# Shaping a nanobody against a KilAC domain

An arginine on a helix stands out at this site, with several nanobody side chains gathered around it. It belongs to the target, a phage antirepressor KilAC domain-containing protein from Pseudomonadota. All structures and binding effects here are computed, not measured.

Target: FVDRYCTASGSMSFRQVAKLLKAKEPDLRLFLLENDIMYRLGGTMTPRHQHIDAGRFEVKTGTSVTSNHAFSQARFTAKGVRWIGGLWAEHISRGQVA

Starting nanobody: QVQLQESGGGSVQAGGSLRLSCVASGSTSSIKIMDWYRQAPGKQRELVAGILNTGFIVYGDFVKGRFTISRDNAKNTVYLQMDSLKPEDTAVYYCAADRLSLRSPSPEYWGHGTQVTVSS

Numbering is sequential along each chain, without an antibody scheme. Each variant carries one nanobody substitution and is compared with the parent, the best design so far.

## Isoleucine 57 to lysine

Q: Suppose isoleucine 57 becomes lysine. What happens to binding?

A: Predicted binding stays put. In CDR2, Ile57 rests against target Tyr5 and forms backbone hydrogen bonds with target Arg4 and Cys6. Lysine keeps no steady contact, while the binder's Leu100 gains one with target Trp83.

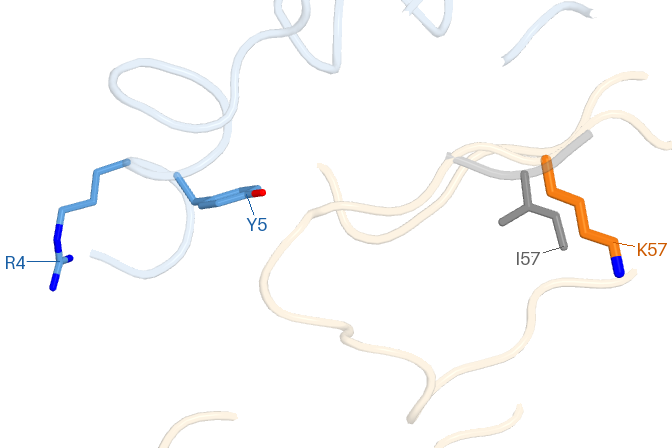
Isoleucine 57 (gray) to lysine (orange), with target Arg4 and Tyr5 (blue). The close-ups each come from a single predicted structure, whose polar contacts are dashed; the text follows the consensus of the predictions, so the two can differ.

## Isoleucine 57 to alanine

Q: Is there any binding penalty from isoleucine 57 to alanine?

A: None is predicted, and no bonus either. Alanine only grazes target Arg4, and the binder's Leu47 trades target Arg82 for Lys79. Isoleucine's bulk seems dispensable here.

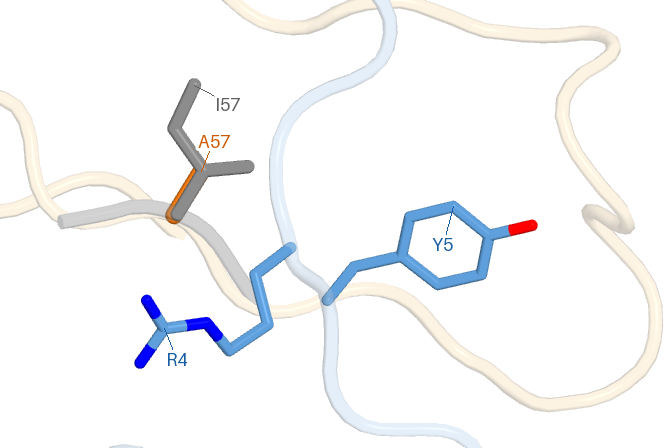
Isoleucine 57 to alanine, with target Arg4 and Tyr5.

## Isoleucine 57 to asparagine

Q: Does isoleucine 57 to asparagine bind at least as well as the parent?

A: Yes, it is predicted to match it. Isoleucine's contacts dwindle to a light touch on target Cys6, so a polar side chain appears tolerated without adding anything.

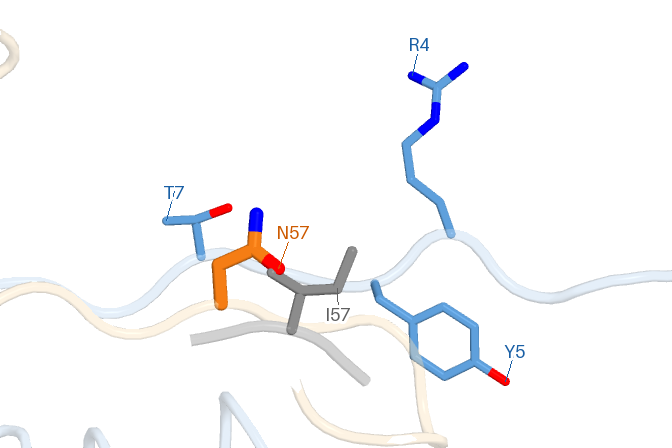
Isoleucine 57 to asparagine, with target Arg4, Tyr5 and Thr7.

## Glycine 55 to serine

Q: Is glycine 55 to serine better, worse or the same for binding?

A: Far worse, as predicted. Gly55 in CDR2 only brushes target Arg4, yet the variant has no reliable docked position. Glycine may allow a backbone turn that other residues strain.

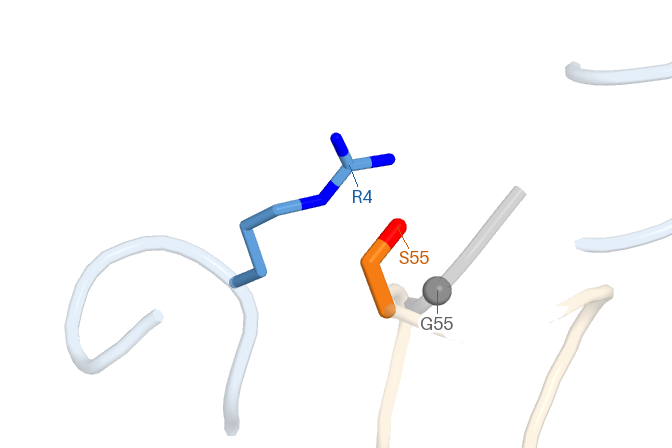
Glycine 55 to serine on the parent's pose, with target Arg4.

## Aspartate 35 to glutamine

Q: Does aspartate 35 to glutamine favour or disfavour binding?

A: It strongly disfavours predicted binding. Asp35, in CDR1, lies against target Arg82 and forms a salt bridge with it. Glutamine is neutral and longer, and either difference could explain why the variant cannot be placed with confidence.

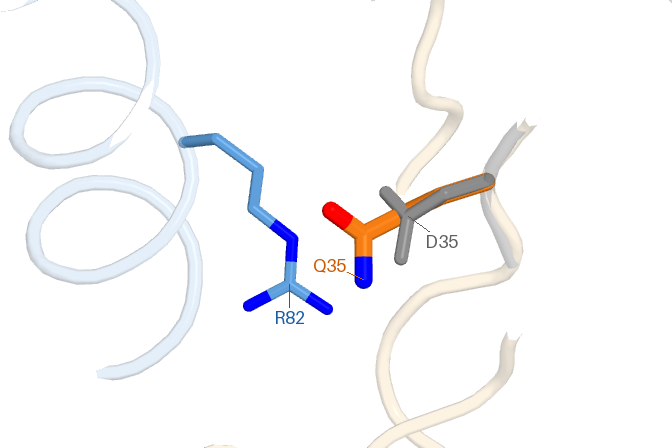
Aspartate 35 to glutamine on the parent's pose, with target Arg82.

## Glycine 55 to methionine

Q: What is the expected outcome of glycine 55 to methionine?

A: Probably much diminished binding. Glycine's faint contact with target Arg4 gives way to an uncertain complex. Small and large replacements both fare badly, suggesting that this spot suits having no side chain.

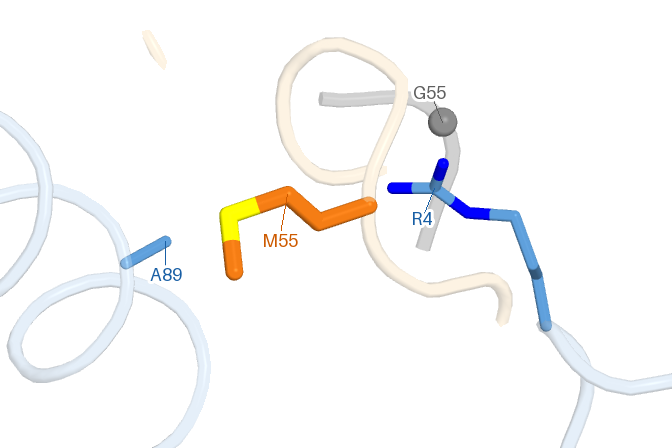
Glycine 55 to methionine on the parent's pose, with target Arg4 and Ala89.

## Isoleucine 33 to leucine

Q: If isoleucine 33 becomes leucine, what happens to binding?

A: Predicted binding decreases. Ile33, in CDR1, presses against target Arg82, whereas the leucine variant has no dependable pose. The two are isomers, so the position of the branch probably matters.

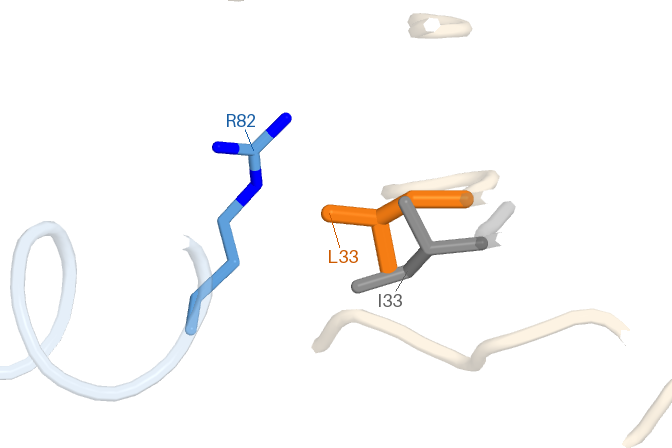
Isoleucine 33 to leucine, with target Arg82.

## Isoleucine 57 to threonine

Q: Any binding penalty from isoleucine 57 to threonine?

A: Neither penalty nor bonus is predicted. Threonine just reaches target Arg4, the binder's Leu100 picks up target Trp83, and its Asp61 leaves target Ser9. Every replacement here sheds isoleucine's contacts without evident cost.

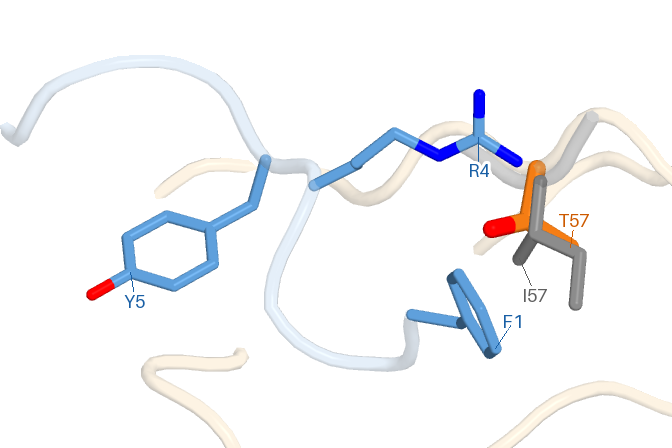
Isoleucine 57 to threonine, with target Phe1, Arg4 and Tyr5.

## Serine 106 to proline

Q: The bar is the parent's binding. Does serine 106 to proline clear it?

A: No, it is predicted to fall short. Ser106, in CDR3, hydrogen-bonds to target Arg82, and the variant docks without confidence. Proline between the binder's Pro105 and Pro107 may overconstrain the loop.

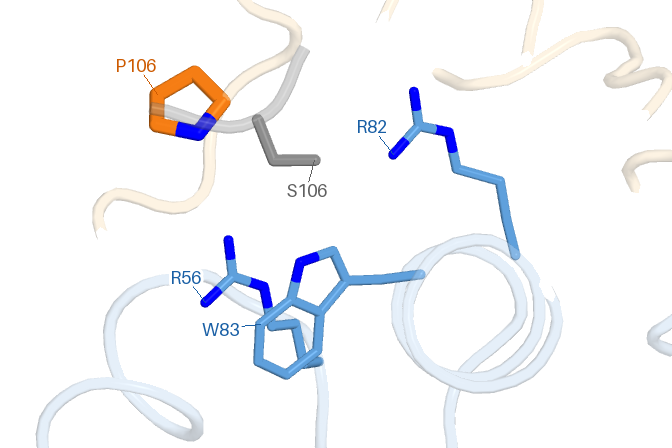
Serine 106 to proline on the parent's pose, with target Arg56, Arg82 and Trp83.

## Serine 106 to glutamine

Q: Is serine 106 to glutamine better, worse or the same?

A: The same, in the prediction. Glutamine makes no lasting contact, so serine's hydrogen bond to target Arg82 looks optional. The binder's Val58 and Pro105 gain target Ala78 and Ala54, respectively, perhaps compensating.

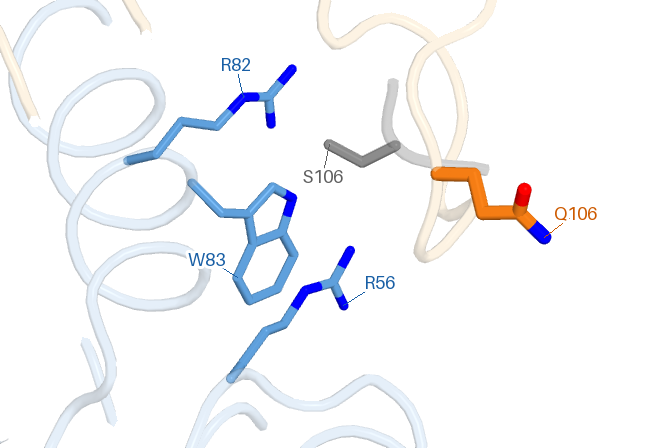
Serine 106 to glutamine, with target Arg56, Arg82 and Trp83.

## Valine 58 to tyrosine

Q: Does valine 58 to tyrosine help or hinder binding?

A: It is predicted to hinder it greatly. Val58, in CDR2, fits against target Cys6 and Arg82. With tyrosine no convincing complex emerges, plausibly because the ring needs too much room.

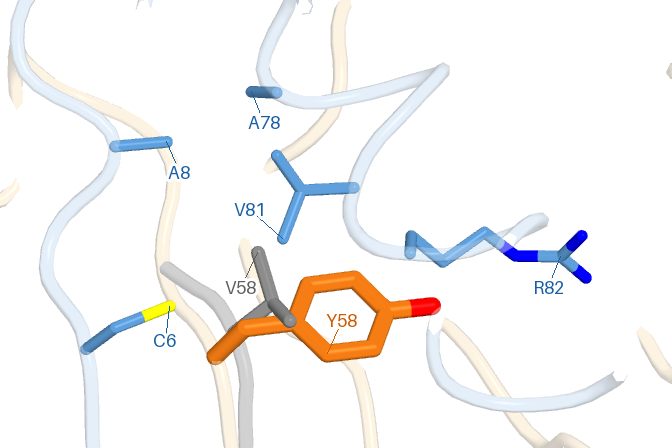
Valine 58 to tyrosine on the parent's pose, with target Cys6, Ala78, Val81 and Arg82.

## Leucine 52 to phenylalanine

Q: What outcome is expected from leucine 52 to phenylalanine?

A: Probably far weaker binding. Leu52, in CDR2, lies on target Gly86, where the lack of a side chain lets the helix come close. A rigid ring may prevent that approach, and the variant's placement is uncertain.

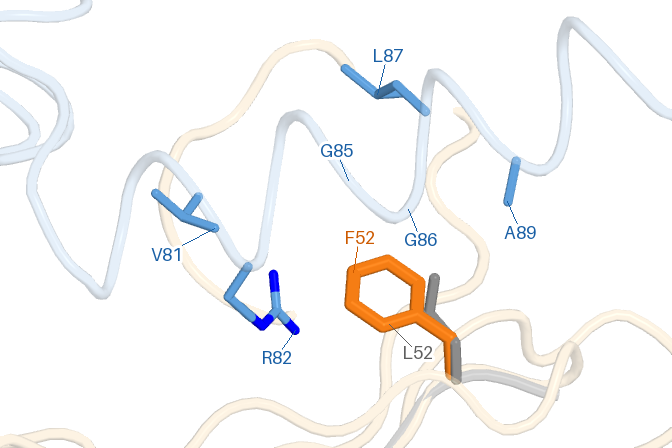
Leucine 52 to phenylalanine on the parent's pose, with target Gly85, Gly86 and Ala89.

## Aspartate 98 to threonine

Q: Suppose aspartate 98 becomes threonine. What happens to binding?

A: Predicted binding increases, and this variant becomes the parent. At this CDR3 position, a salt bridge to target Arg82 becomes a hydrogen bond. The binder's Phe56 gains target Val81, its Val58 gains target Ala78, and its Ser101 forms a backbone hydrogen bond with target Trp83. Its Leu102 loses target Trp83, and its Ser106 loses the bond to target Arg82.

With the binder's Asp35 already pairing with that arginine, a second buried charge may cost more in lost hydration than it returns.

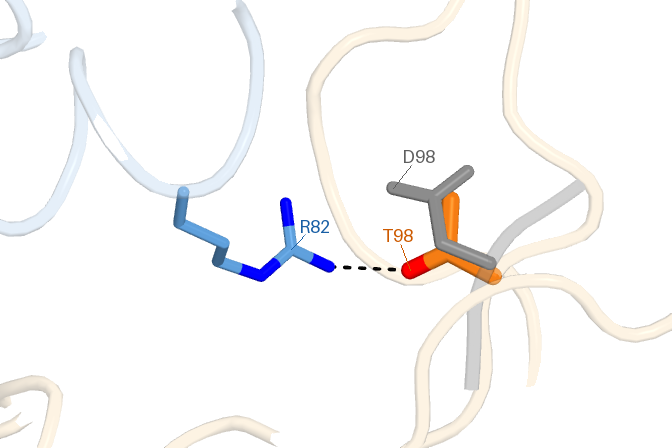
Aspartate 98 to threonine, with target Arg82.

## Proline 105 to tryptophan

Q: Does proline 105 to tryptophan carry a binding penalty?

A: Yes, a large predicted one. In the new parent's CDR3, Pro105 nestles against target Arg56 and Trp83 and makes a backbone hydrogen bond with target Arg82. Tryptophan leaves no trustworthy pose, perhaps through crowding or a looser loop.

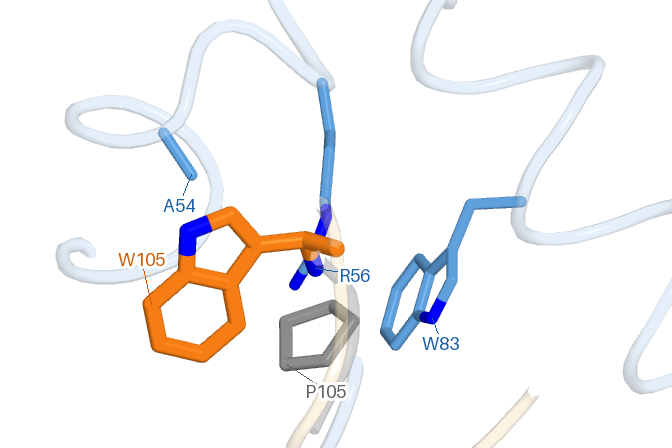
Proline 105 to tryptophan, with target Ala54, Arg56 and Trp83.

## Proline 107 to valine

Q: Does proline 107 to valine at least match the parent?

A: No, predicted binding falls short. Pro107 leans on target Arg82, while valine holds no stable contact. The binder's Thr98 and Ser101 lose their hydrogen bonds, and its Leu47 leaves target Ala78. New contacts with target Gly85, Arg4 and Ser9 do not make up the difference. Proline probably braces CDR3.

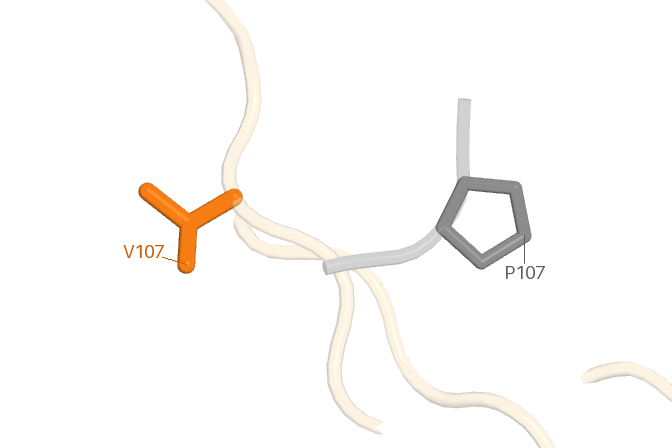
Proline 107 to valine, with the parent laid onto the variant's pose.

## Aspartate 35 to glutamate

Q: Is aspartate 35 to glutamate better, worse or the same?

A: Far worse, by prediction. Glutamate keeps the charge behind Asp35's salt bridge to target Arg82, yet the variant cannot be confidently docked. Like glutamine, it is one carbon longer, which suggests that reach matters.

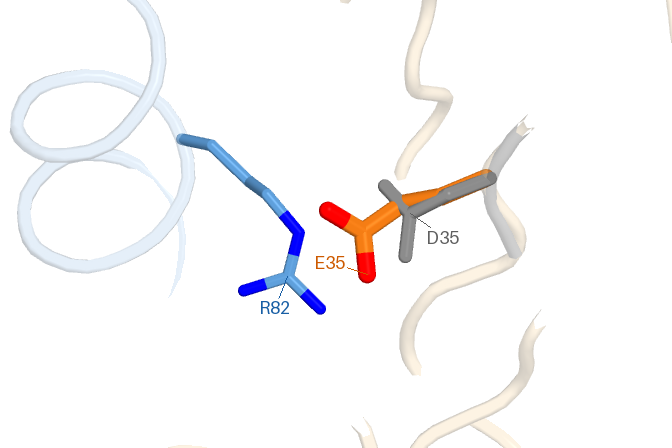
Aspartate 35 to glutamate on the parent's pose, with target Arg82.

## Serine 106 to isoleucine

Q: Does serine 106 to isoleucine favour or disfavour binding?

A: It heavily disfavours modelled binding. Serine now only skims target Arg56, and isoleucine skims target Arg56 and Arg82, so contacts do not explain the drop. Like proline, isoleucine may restrict the backbone more than serine or glutamine does.

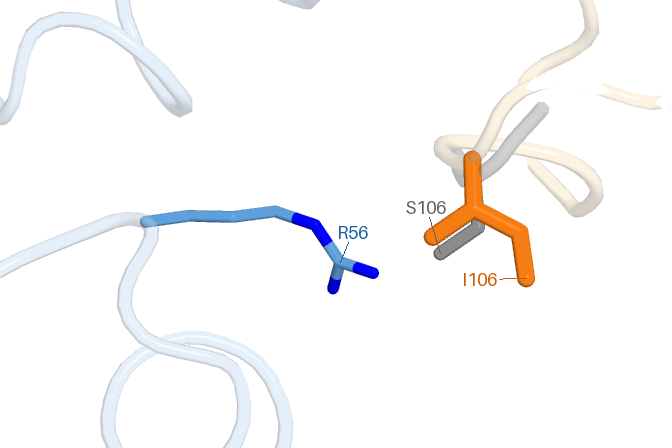
Serine 106 to isoleucine, with target Arg56.

## Phenylalanine 56 to leucine

Q: What is the expected outcome of phenylalanine 56 to leucine?

A: Probably improved binding, and the substitution is kept. Phe56, in CDR2, touches target Leu20, Leu21 and Val81, while leucine retains only Leu20. The binder's Leu52 and Val58 also lose target Gly86 and Ala78, respectively. These losses do not explain the gain, though a smaller hydrophobic side chain may settle more easily.

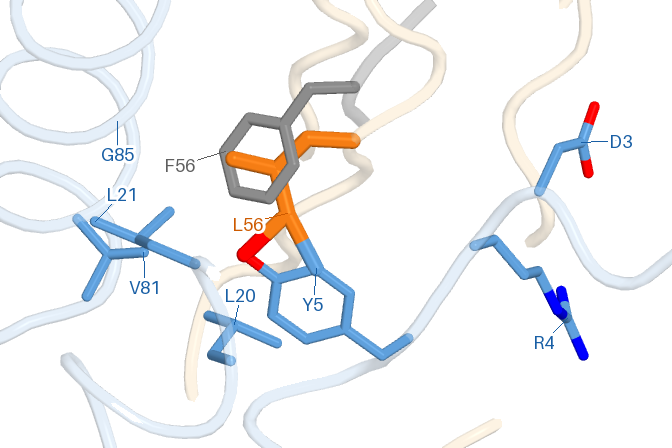
Phenylalanine 56 to leucine, with target Leu20, Leu21 and Val81.

## The resulting design

The best design combines aspartate 98 to threonine with phenylalanine 56 to leucine. It is predicted to bind far better than the starting nanobody, with moderate confidence in the modelled interface.

Final nanobody: QVQLQESGGGSVQAGGSLRLSCVASGSTSSIKIMDWYRQAPGKQRELVAGILNTGLIVYGDFVKGRFTISRDNAKNTVYLQMDSLKPEDTAVYYCAATRLSLRSPSPEYWGHGTQVTVSS

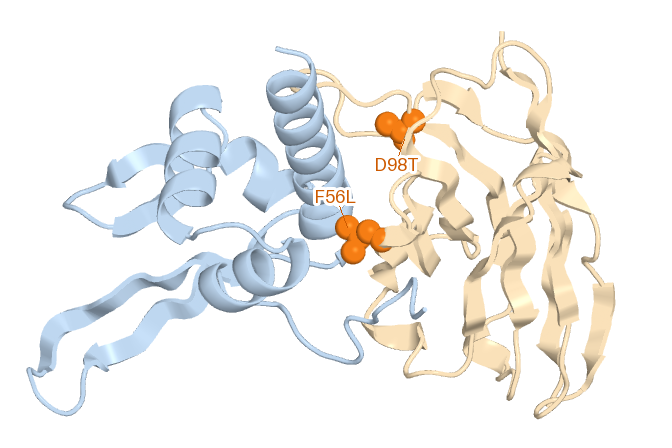
The final complex, with the target pale blue, the binder pale orange and the substituted side chains as orange spheres.

## What this target wants

The predictions favour a close-fitting cradle around target Arg82. The binder supplies a short acid at Asp35, a neutral hydrogen-bonding partner at Thr98, and nonpolar support from Ile33, Leu47, Val58 and Pro107, with Pro105 adding a backbone hydrogen bond.

Around this centre, they favour modest hydrophobic side chains. The binder's Leu56 meets target Leu20, its Pro105 meets target Arg56 and Trp83, and its Leu100 and Leu102, both untested, meet target Leu87. Binder position 57 tolerates varied chemistry.

On the binder, the predictions argue against aromatic rings at 52, 56, 58 and 105, a longer side chain at 35, leucine at 33, and proline or isoleucine at 106. They favour keeping Gly55 and both CDR3 prolines, probably for the loop shapes these residues support.